# An antibody Fv against mouse Cadherin-3

The surface this Fv covers lies on a cadherin domain of mouse Cadherin-3. It spans several strands and their neighboring loops, mixing aliphatic side chains with polar and acidic ones. Every structure and binding outcome described here comes from computation rather than experiment.

Target sequence: VPPSKVIEAQEGISIGELVCIYTAQDPDKEDQKISYTISRDPANWLAVDPDSGQITAAGILDREDEQFVKNNVYEVMVLATDSGNPPTTGTGTLLLTLTDINDHGP

Starting Fv: VH: QVQLQESGPGLVKPSQTLSLTCSFSGFSLSANLMAVGWIRQPSGKGLEWLAHIYWNDGPAYNPSLKSRLTISKDTSKNQVSLKITSVTAADTAVYFCAHSRLPVFRFYYWGQGTLVTVSS VL: DIQMTQSTSSLSASVGDRVTITCRASQSIDKFVNWYQQKPGKAVKLLIYYASRLQSGVPSRFSGSGSGTDYTLTISSLQQEDFATYFCQQSLPRPTTFGQGTKLEIK

Computed backbone of the complex, before any changes:
């Protein structure tokens, strides 16, 4: 079962910057191939590498975009499919807490 | 099917601006997640990433060179341009452009490279 | 920045040999390693991505492995056309960086 993951991401990070690495890899099955896709990313702000689970910014994350962001959280759904016979597909939730550039001032 | 070709001046004098153009076919830089990158190789040395430009105008630069680099695109002409200001002999290299795609820095197809020599 | 080190700059081998080229990252990079082949006058070719995945059109004699900081490219039976320079690349954090290259030469 793929994990749910909560991470912080600074709004306004550059396109192409790493947001997180999402993995459903079973450590006891290190040679098992997992394929990743994003099943829900309503603002189209993210991209996932199907081989590694690397997630990068593909749009400008905006914590004030009330259409997609609630309580500073942007919710994303990731599908993970293993290489079993038959293959098993699970859904994981990625919750991005969007931080202001000044949240850690002075 | 994907093809890229670099063109440049061949010889540039120190302190001038080096301008390079990458012309490509077999993909459109307006397509989602598409990118073109520039990489250079000084003679007898390794490869150095310079810059990427993305389908949605989010350029990225190598921080060590960022103050001297400008990347731009003309999507209608399938071209990407790179400028390097204030060149020195250290900028003598073969310059490559390469097809890439978000989310990863993977260079799937490369041009054959163009040599630029910085000399008085 | 993550440094990628290919400690062997030149390696001599004969056709038919099994060849291993190594690459070390200055910190763990979670298999975010690509391998490239460069021949004079030719476009650079992607061989291996994500440490062990074979790029389409690349002969099966090429393979990659490794984890953490230590990665290898293996050619199981060297062919005449495989004499070239090989580079590793880390592709996880910015800026992406390359090893210094390993030139594979005829013994």
């Amino acid at each position: 079962v793929p994990p749910s993951k909560v991470i912080e991401a600074q709004e306004g990070i550059s396109i192409g910057e790493l947001v997180c690495i999402y993995t459903a890899q079973d450590p006891d099955k290190e040679d098992q191939k997992i394929s990743y896709t994003i099943s829900r990313d309503p603002a189209n702000w993210l991209a996932v590498d199907p081989d590694s689970g690397q997630i990068t910014a593909a749009g400008i994350l905006d914590r004030e975009d009330e259409q997609f962001v609630k309580n500073n959280v942007y919710e994303v759904m990731v599908l993970a499919t293993d290489s079993g016979n038959p293959p098993t597909t699970g859904t994981g939730t990625l919750l991005l807490t969007l931080t202001d550039i000044n949240d850690h001032g002075p | 099917q994907v093809q890229l070709q670099e063109s440049g001046p061949g010889l540039v004098k120190p302190s001038q601006t080096l301008s390079l153009t990458c012309s490509f076919s077999g993909f459109s830089l307006s397509a989602n997640l598409m990118a073109v990158g520039w990489i250079r190789q000084p003679s007898g040395k390794g490869l150095e990433w310079l810059a990427h430009i993305y389908w949605n105008d989010g350029p990225a630069y190598n921080p060590s060179l960022k103050s001297r680099l400008t990347i731009s695109k003309d999507t209608s002409k399938n071209q990407v341009s790179l400028k390097i200001t204030s060149v020195t002999a250290a900028d003598t290299a073969v310059y490559f452009c390469a097809h890439s795609r978000l989310p990863v820095f993977r260079f799937y197809y490369w041009g054959q490279g163009t040599l630029v020599t910085v000399s008085s | 920045d993550i440094q990628m080190t290919q400690s062997t700059s030149s390696l001599s081998a004969s056709v038919g040999d099994r060849v291993t080229i190594t690459c070390r990252a200055s910190q763990s990079i979670d298999k975010f390693v690509n391998w490239y082949q460069q021949k004079p006058g030719k476009a650079v070719k992607l061989l291996i991505y994500y440490a062990s995945r074979l790029q389409s059109g690349v002969p099966s004699r090429f393979s990659g492995s490794g984890s953490g900081t230590d990665y290898t490219l293996t050619i199981s039976s060297l062919q005449q056309e495989d004499f070239a320079t090989y580079f590793c690349q880390q592709s996880l954090p910015r800026p992406t960086t390359f090893g210094q290259g390993t030139k594979l030469e005829i013994k």

Binder residues carry H: for the heavy chain or L: for the light chain, and target residues have no prefix. Numbering is sequential along each chain. Each mutant is compared with the template, the best design up to that point, which at first is the starting Fv.

## The light-chain edge and the central strands

Should H:Phe105 to Gln, L:Phe32 to Leu and L:Arg94 to Leu be adopted together, the target is predicted to be held far more weakly. In the template, L:Phe32 of CDR-L1 lies against Ile21, Ser52 and Gln54. L:Arg94 of CDR-L3 rests on Gly16 and hydrogen bonds to its backbone, while H:Phe105 of CDR-H3 has no consistent target contact. The mutant cannot be placed reliably on the target, and the loss cannot be assigned to any one mutation.

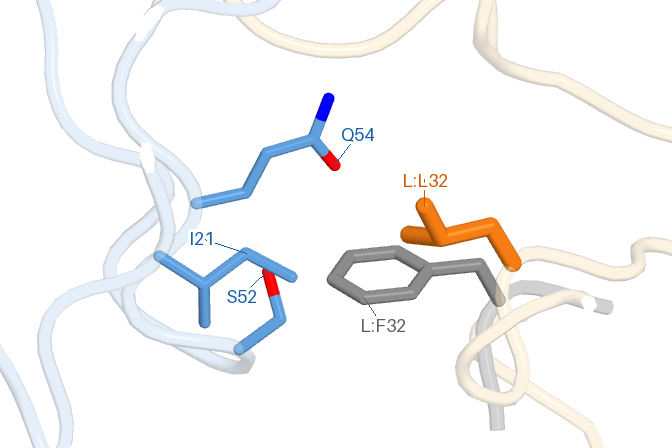
L:Phe32 to Leu beside Ile21, Ser52 and Gln54, with the old side chain gray, the new one orange and target residues blue. Each close-up shows one of several predicted models, with close polar atoms joined by dashes; the text counts only contacts that most of the models share.

With L:Arg94 to Pro tried alone, binding drops steeply, per model. No dependable bound arrangement emerges. Proline can neither donate a hydrogen bond nor reach out to the Gly16 loop as arginine does, and it restricts the backbone of CDR-L3. Lost reach, lost charge or an altered loop shape could each contribute.

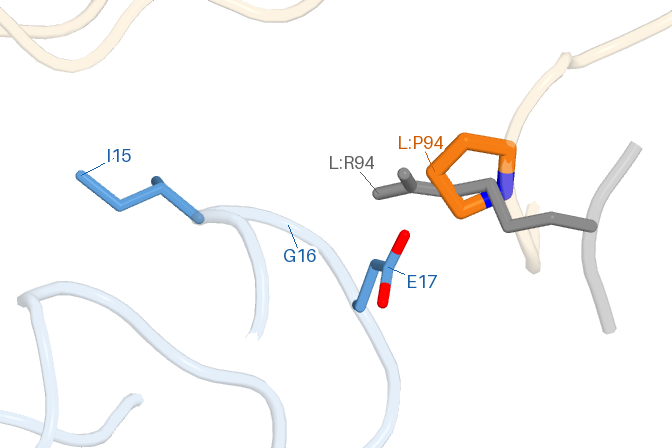
L:Arg94 to Pro beside Ile15, Gly16 and Glu17.

Once L:Phe32 to Leu is in the sequence by itself, predicted affinity is lower. The mutant's position on the target is uncertain, so leucine's contacts are unknown. With this template's surrounding residues, the smaller side chain may be an incomplete substitute for the ring that spans Ile21, Ser52 and Gln54.

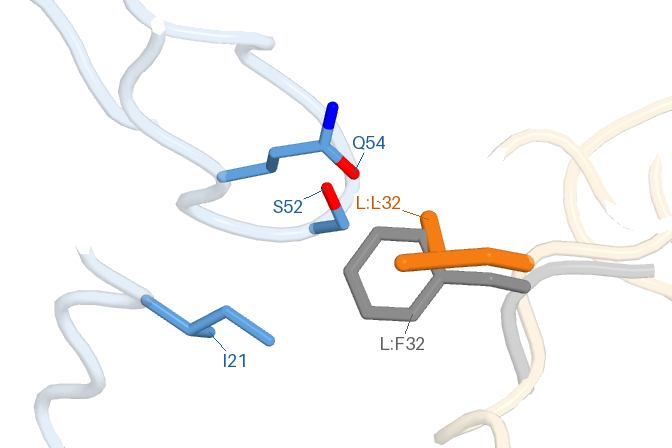
L:Phe32 to Leu with Ile21, Ser52 and Gln54.

Should H:Pro103 to Thr be adopted, the modelled hold on the target will be far weaker. This CDR-H3 proline sits in the middle of the site, against the strand residues Ala47, Val48, Asp49 and Thr56. The threonine mutant yields no trustworthy complex. The ring probably supplies both a compact nonpolar surface and a fixed bend in the loop.

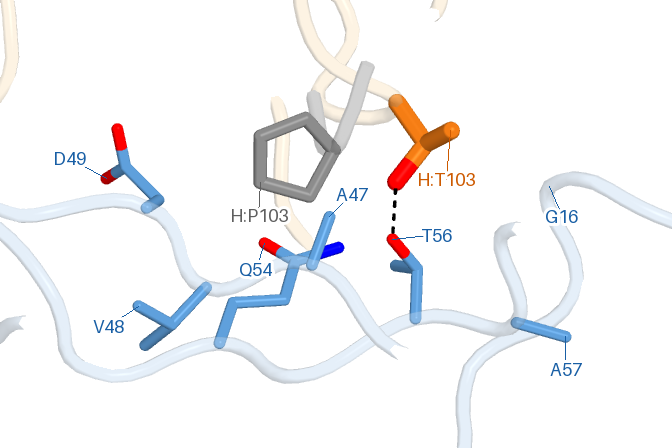
H:Pro103 to Thr over Ala47, Val48, Asp49 and Thr56.

With H:Leu33 to Trp, H:Pro103 to Val and L:Phe32 to Gln tried together, computed binding falls sharply. H:Leu33 of CDR-H1 touches Ala47 in the template, but the mutant has no well-defined placement. Tryptophan could crowd that spot, valine lacks proline's backbone constraint, and glutamine puts a polar group by Ile21. These effects cannot be separated, and the starting Fv remains the template.

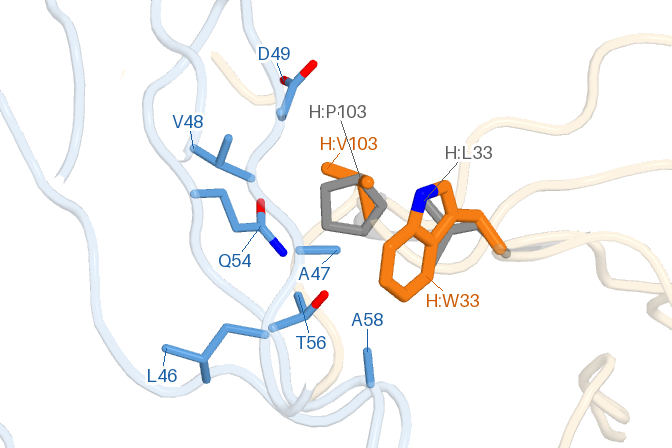
H:Pro103 to Val and H:Leu33 to Trp near Ala47, Val48, Asp49 and Thr56.

## CDR-H2 and CDR-H3

Once H:Gly58 to Ala is in the sequence, affinity is expected to be higher. The CDR-H2 glycine only grazes Ile15, whereas alanine settles against it. The added methyl group plausibly fills a small hydrophobic gap, and it may also steady the loop. Elsewhere, L:Arg53 stops leaning on Lys33. This mutant becomes the template.

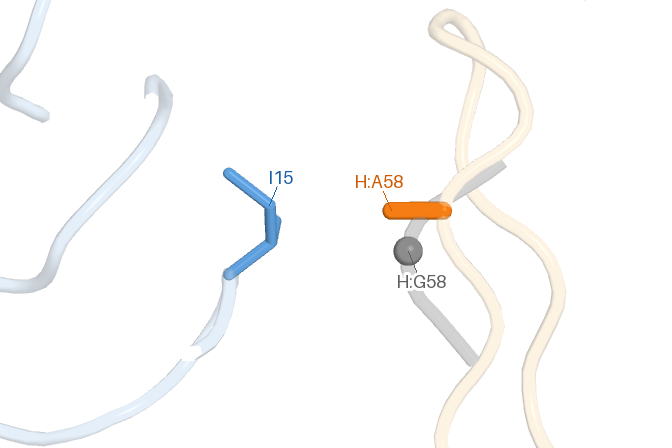
H:Gly58 to Ala next to Ile15.

Should H:Pro103 to Thr be adopted in this new template, the target is predicted to be held more weakly. Threonine keeps Ala47, Val48 and Asp49 and makes a backbone hydrogen bond to Gln54, but loses Thr56. H:Tyr54 also leaves Ile15. In exchange, H:Leu102 meets Gly16, H:Arg106 forms a salt bridge with Asp51, and L:Arg53 hydrogen bonds to the Asp51 backbone. These additions apparently do not repay the loss of proline's fit.

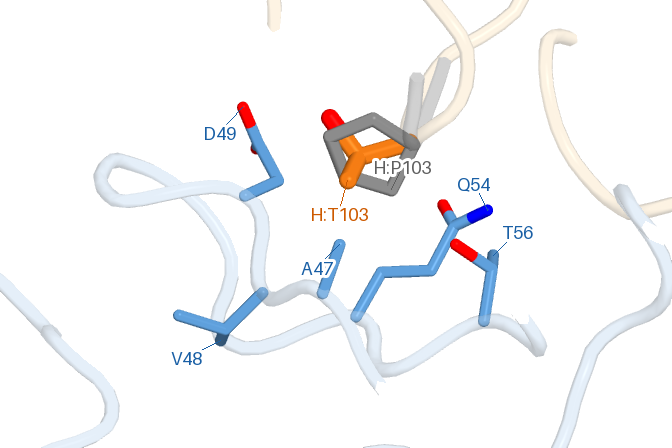
H:Pro103 to Thr with Ala47, Val48, Asp49, Gln54 and Thr56.

With H:Tyr54 to Leu tried, binding drops a long way, per model. The CDR-H2 tyrosine lies against Ile15, as H:Ala58 does, and without it the Fv finds no convincing position. Leucine is also hydrophobic, which suggests that this spot depends on the breadth or reach of the aromatic side chain.

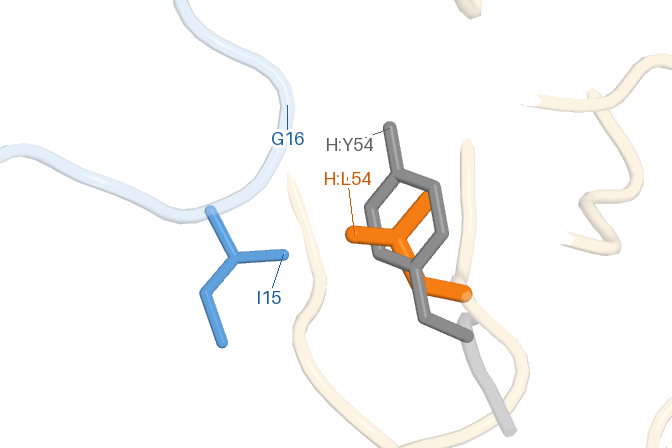
H:Tyr54 to Leu beside Ile15 and Gly16.

Once H:Leu102 to Ala is in the sequence, computed affinity is much lower. The CDR-H3 leucine covers the target's Ala58, which H:Trp55 also contacts. The mutant's bound geometry is unresolved, but cutting the side chain back to a methyl group likely leaves a hollow in this nonpolar cluster.

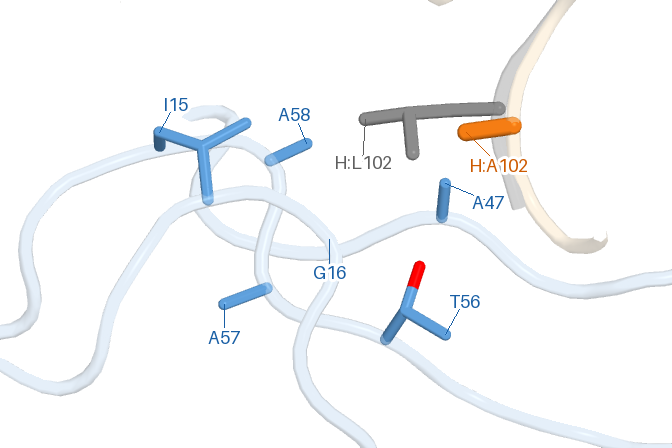
H:Leu102 to Ala, laid onto the template's pose, near Ala47, Thr56, Ala57 and Ala58 of the target.

## Around Asp49, Asp51 and Ile21

Should L:Phe32 to Tyr, L:Tyr50 to His and L:Pro93 to Lys be adopted, the expected hold on the target will be weaker. L:Tyr32 keeps the phenylalanine's contacts and adds hydrogen bonds to the Ser52 side chain and the backbones of Ser52 and Gln54. In CDR-L2, L:Tyr50 covers Asp51 and Ser52, but histidine reaches only Ser52, with L:Tyr49 now meeting Asp51. Neither L:Pro93 nor its replacement engages the target consistently. The contacts do not identify the cause, though they show that added hydrogen bonds need not improve a design.

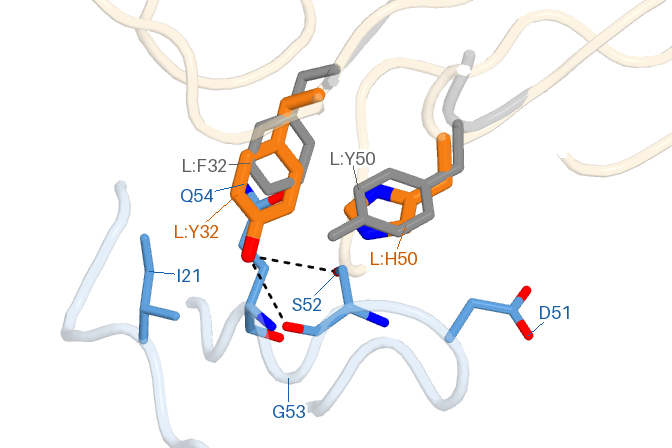
L:Phe32 to Tyr and L:Tyr50 to His near Ile21, Asp51, Ser52 and Gln54.

With H:Val104 to Tyr tried, modelled binding falls heavily. The valine sits against Asp49, the salt-bridge partner of H:Arg106, and the tyrosine mutant gives no reliable complex. A large ring may not fit where CDR-H3 comes this close to the strands.

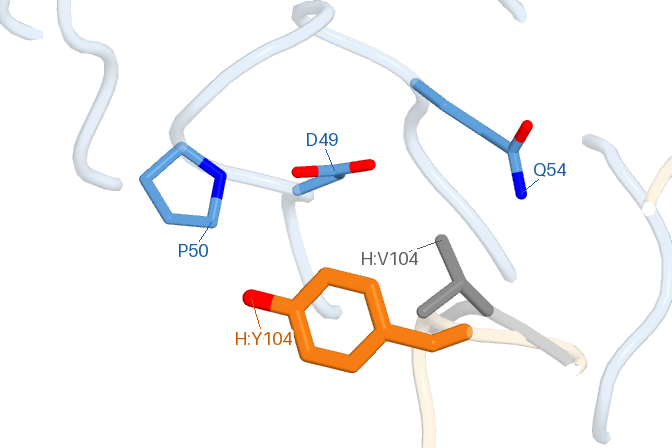
H:Val104 to Tyr beside Asp49, Pro50 and Gln54.

Once L:Arg53 to Leu is in the sequence, predicted affinity is higher. The CDR-L2 arginine forms a salt bridge with Asp51 but also brings its positive charge close to Lys33. Leucine stays in contact with Asp51 and gives up both charge interactions. In this template, relief from repulsion may outweigh the lost bridge, although such a balance can depend on the surrounding residues. The mutation is carried forward alongside H:Ala58.

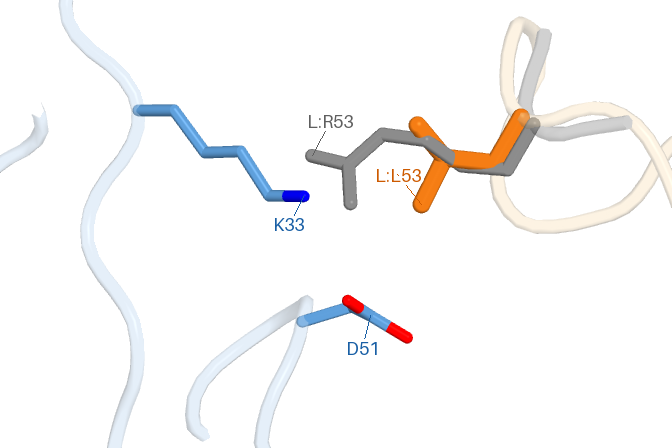
L:Arg53 to Leu with Lys33 and Asp51.

Should H:Val104 to Ser, L:Phe32 to Leu and L:Pro93 to Leu be adopted, the target is predicted to be held more tightly. Serine gives up valine's contact with Asp49 and only brushes Gln54. L:Leu32 keeps Ile21 and Gln54 but loses Ser52, while L:Leu93 reaches Leu18, where proline had no lasting contact. Nearby, L:Asp30 meets Ile21, L:Ser91 gains a backbone hydrogen bond to Gln54, and L:Arg94 no longer rests on Gly16.

The light chain seems to resettle around the hydrophobic pair Leu18 and Ile21. No single mutation can take the credit, and L:Phe32 to Leu is unfavorable alone in the starting Fv, so it is either offset or better accommodated here. All three mutations enter the template.

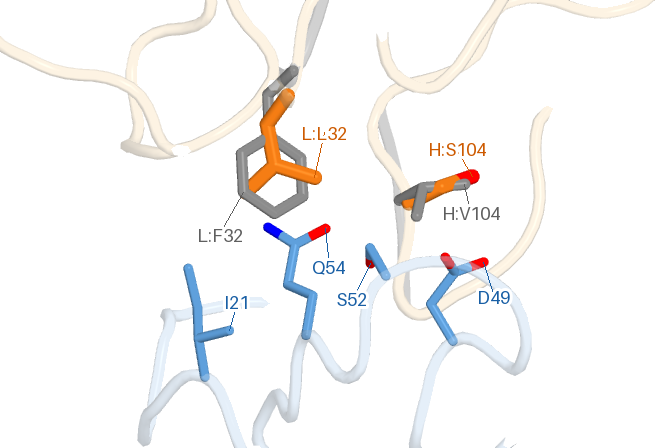
L:Phe32 to Leu and H:Val104 to Ser near Ile21, Asp49, Ser52 and Gln54.

With the reversal L:Leu53 to Arg tried, binding holds about steady, per model. Arginine regains the Asp51 salt bridge and lies against the like-charged Lys33. Asp51 also gains a salt bridge with H:Arg106 and a contact with L:Tyr49, which may compensate for the repulsion. Leucine's earlier advantage thus appears to depend on context. The template keeps L:Leu53.

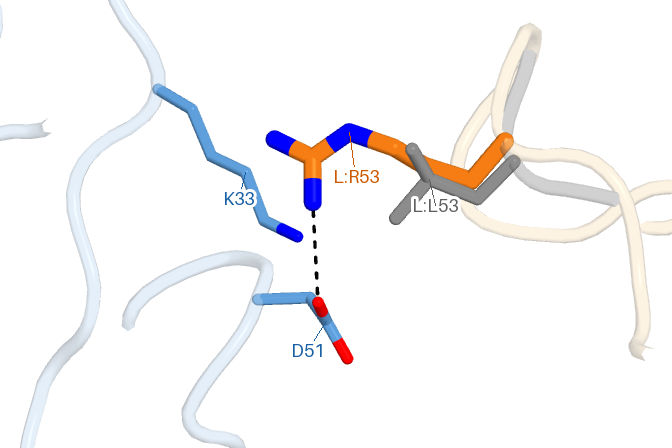
L:Leu53 to Arg with Lys33 and Asp51.

Once L:Leu53 to His is in the sequence, computed affinity is essentially unchanged. Histidine rests against Asp51 as leucine does. Three quite different side chains now fare alike here, which suggests a permissive position in this template, and leucine stays.

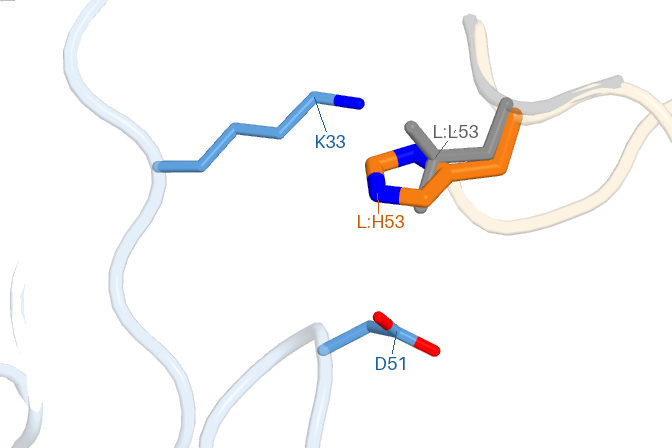
L:Leu53 to His with Lys33 and Asp51.

## The Ile15 loop and the neighboring strands

Should L:Arg94 to Lys be adopted, the target is expected to be held about equally tightly. In the current template, arginine hydrogen bonds to the Ile15 backbone and lies along Glu17, forming a salt bridge with it. Lysine keeps only the salt bridge. A long, positively charged side chain therefore seems sufficient in this setting. The template retains arginine.

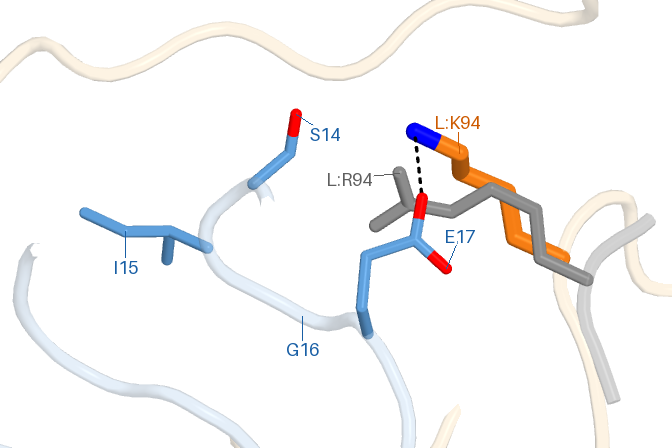
L:Arg94 to Lys beside Ser14, Ile15, Gly16 and Glu17.

With H:Asn56 to Tyr tried, binding drops, per model. In the starting Fv this CDR-H2 asparagine contacts Ile15 and hydrogen bonds to the backbone of the target's Ala58, but in the current template it only skims both. Tyrosine makes fuller contact, with Ile15 and Ile60, so the contacts do not explain the decline. Asparagine may better suit the shape of the loop.

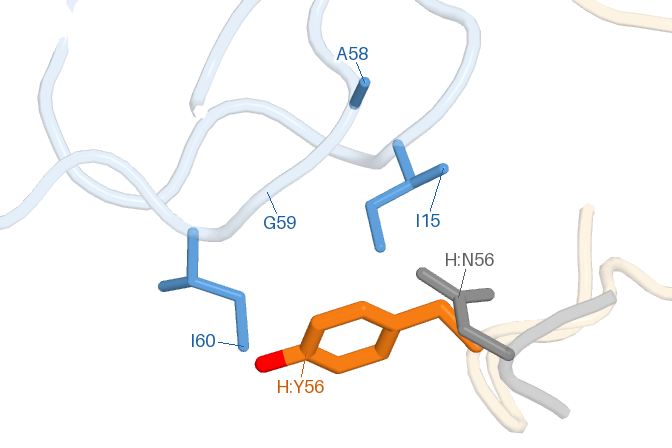
H:Asn56 to Tyr near the target's Ile15, Ala58, Gly59 and Ile60.

Once H:Pro103 to Thr is in this template's sequence, predicted affinity is lower. Threonine again keeps Ala47, Val48 and Asp49 while losing Thr56. H:Tyr54 gains Gly16 and H:Arg106 bridges to Asp51, but L:Leu92 leaves Ile21 and L:Leu93 leaves Leu18. Changes in both chains suggest that the proline helps set how the whole Fv sits, and it stays in place.

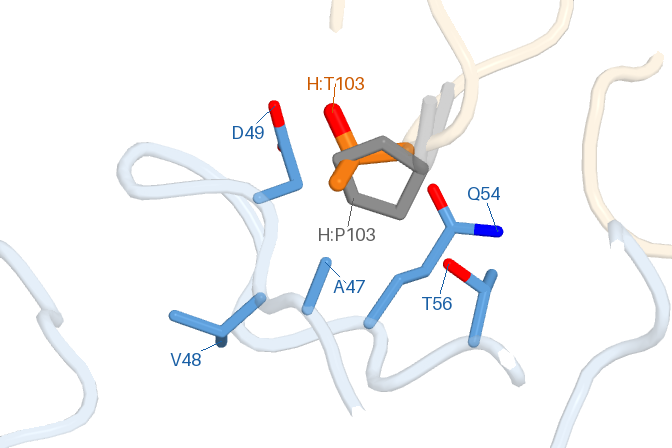
H:Pro103 to Thr against Ala47, Val48, Asp49, Gln54 and Thr56.

## The whole interface

The best design overall carries H:Gly58 to Ala, H:Val104 to Ser, L:Phe32 to Leu, L:Arg53 to Leu and L:Pro93 to Leu. Its predicted binding is far better than that of the starting Fv, and its interface is modelled with confidence.

Final Fv: VH: QVQLQESGPGLVKPSQTLSLTCSFSGFSLSANLMAVGWIRQPSGKGLEWLAHIYWNDAPAYNPSLKSRLTISKDTSKNQVSLKITSVTAADTAVYFCAHSRLPSFRFYYWGQGTLVTVSS VL: DIQMTQSTSSLSASVGDRVTITCRASQSIDKLVNWYQQKPGKAVKLLIYYASLLQSGVPSRFSGSGSGTDYTLTISSLQQEDFATYFCQQSLLRPTTFGQGTKLEIK

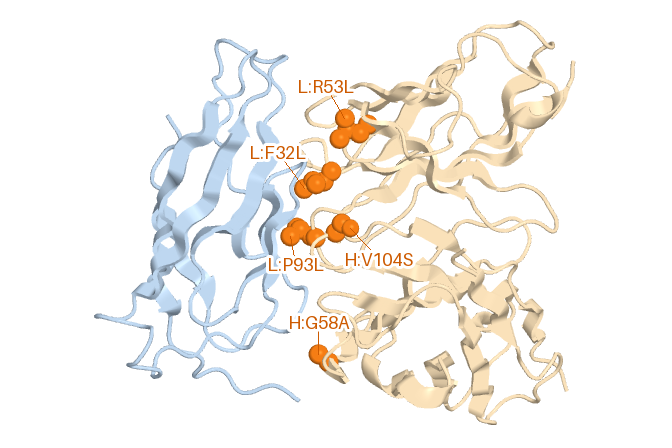
The final complex, with the target pale blue, the binder pale orange and the side chains that differ from the start as orange spheres.

The predictions favor a closely fitted, largely nonpolar center. H:Pro103 belongs over Ala47, Val48, Asp49 and Thr56, with H:Leu33 also on Ala47. The target's Ala58 is best covered by a full-sized hydrophobic side chain, H:Leu102, alongside H:Trp55. Ile15 is best served by the aromatic H:Tyr54 and the small methyl group of H:Ala58. On the light chain, L:Leu32, L:Leu92 and L:Leu93 cover Leu18 and Ile21, although the support for L:Leu32, L:Leu93 and H:Ser104 applies only to the three as a set.

Around that center, the favored design pairs positive charges with acidic residues. Either L:Arg94 or a lysine in its place can meet Glu17, and H:Arg106 bridges to Asp49, though no mutant tests that pairing. L:Tyr50 covers Asp51 and Ser52, while L:Leu53, near Lys33, can be exchanged for histidine or arginine with little predicted effect in the final setting.

The predictions argue against threonine in place of H:Pro103, smaller aliphatic replacements for H:Tyr54 or H:Leu102, tyrosine in place of H:Val104 or H:Asn56, and proline in place of L:Arg94. They favor preserving the nonpolar fit over trading it for extra hydrogen bonds or salt bridges.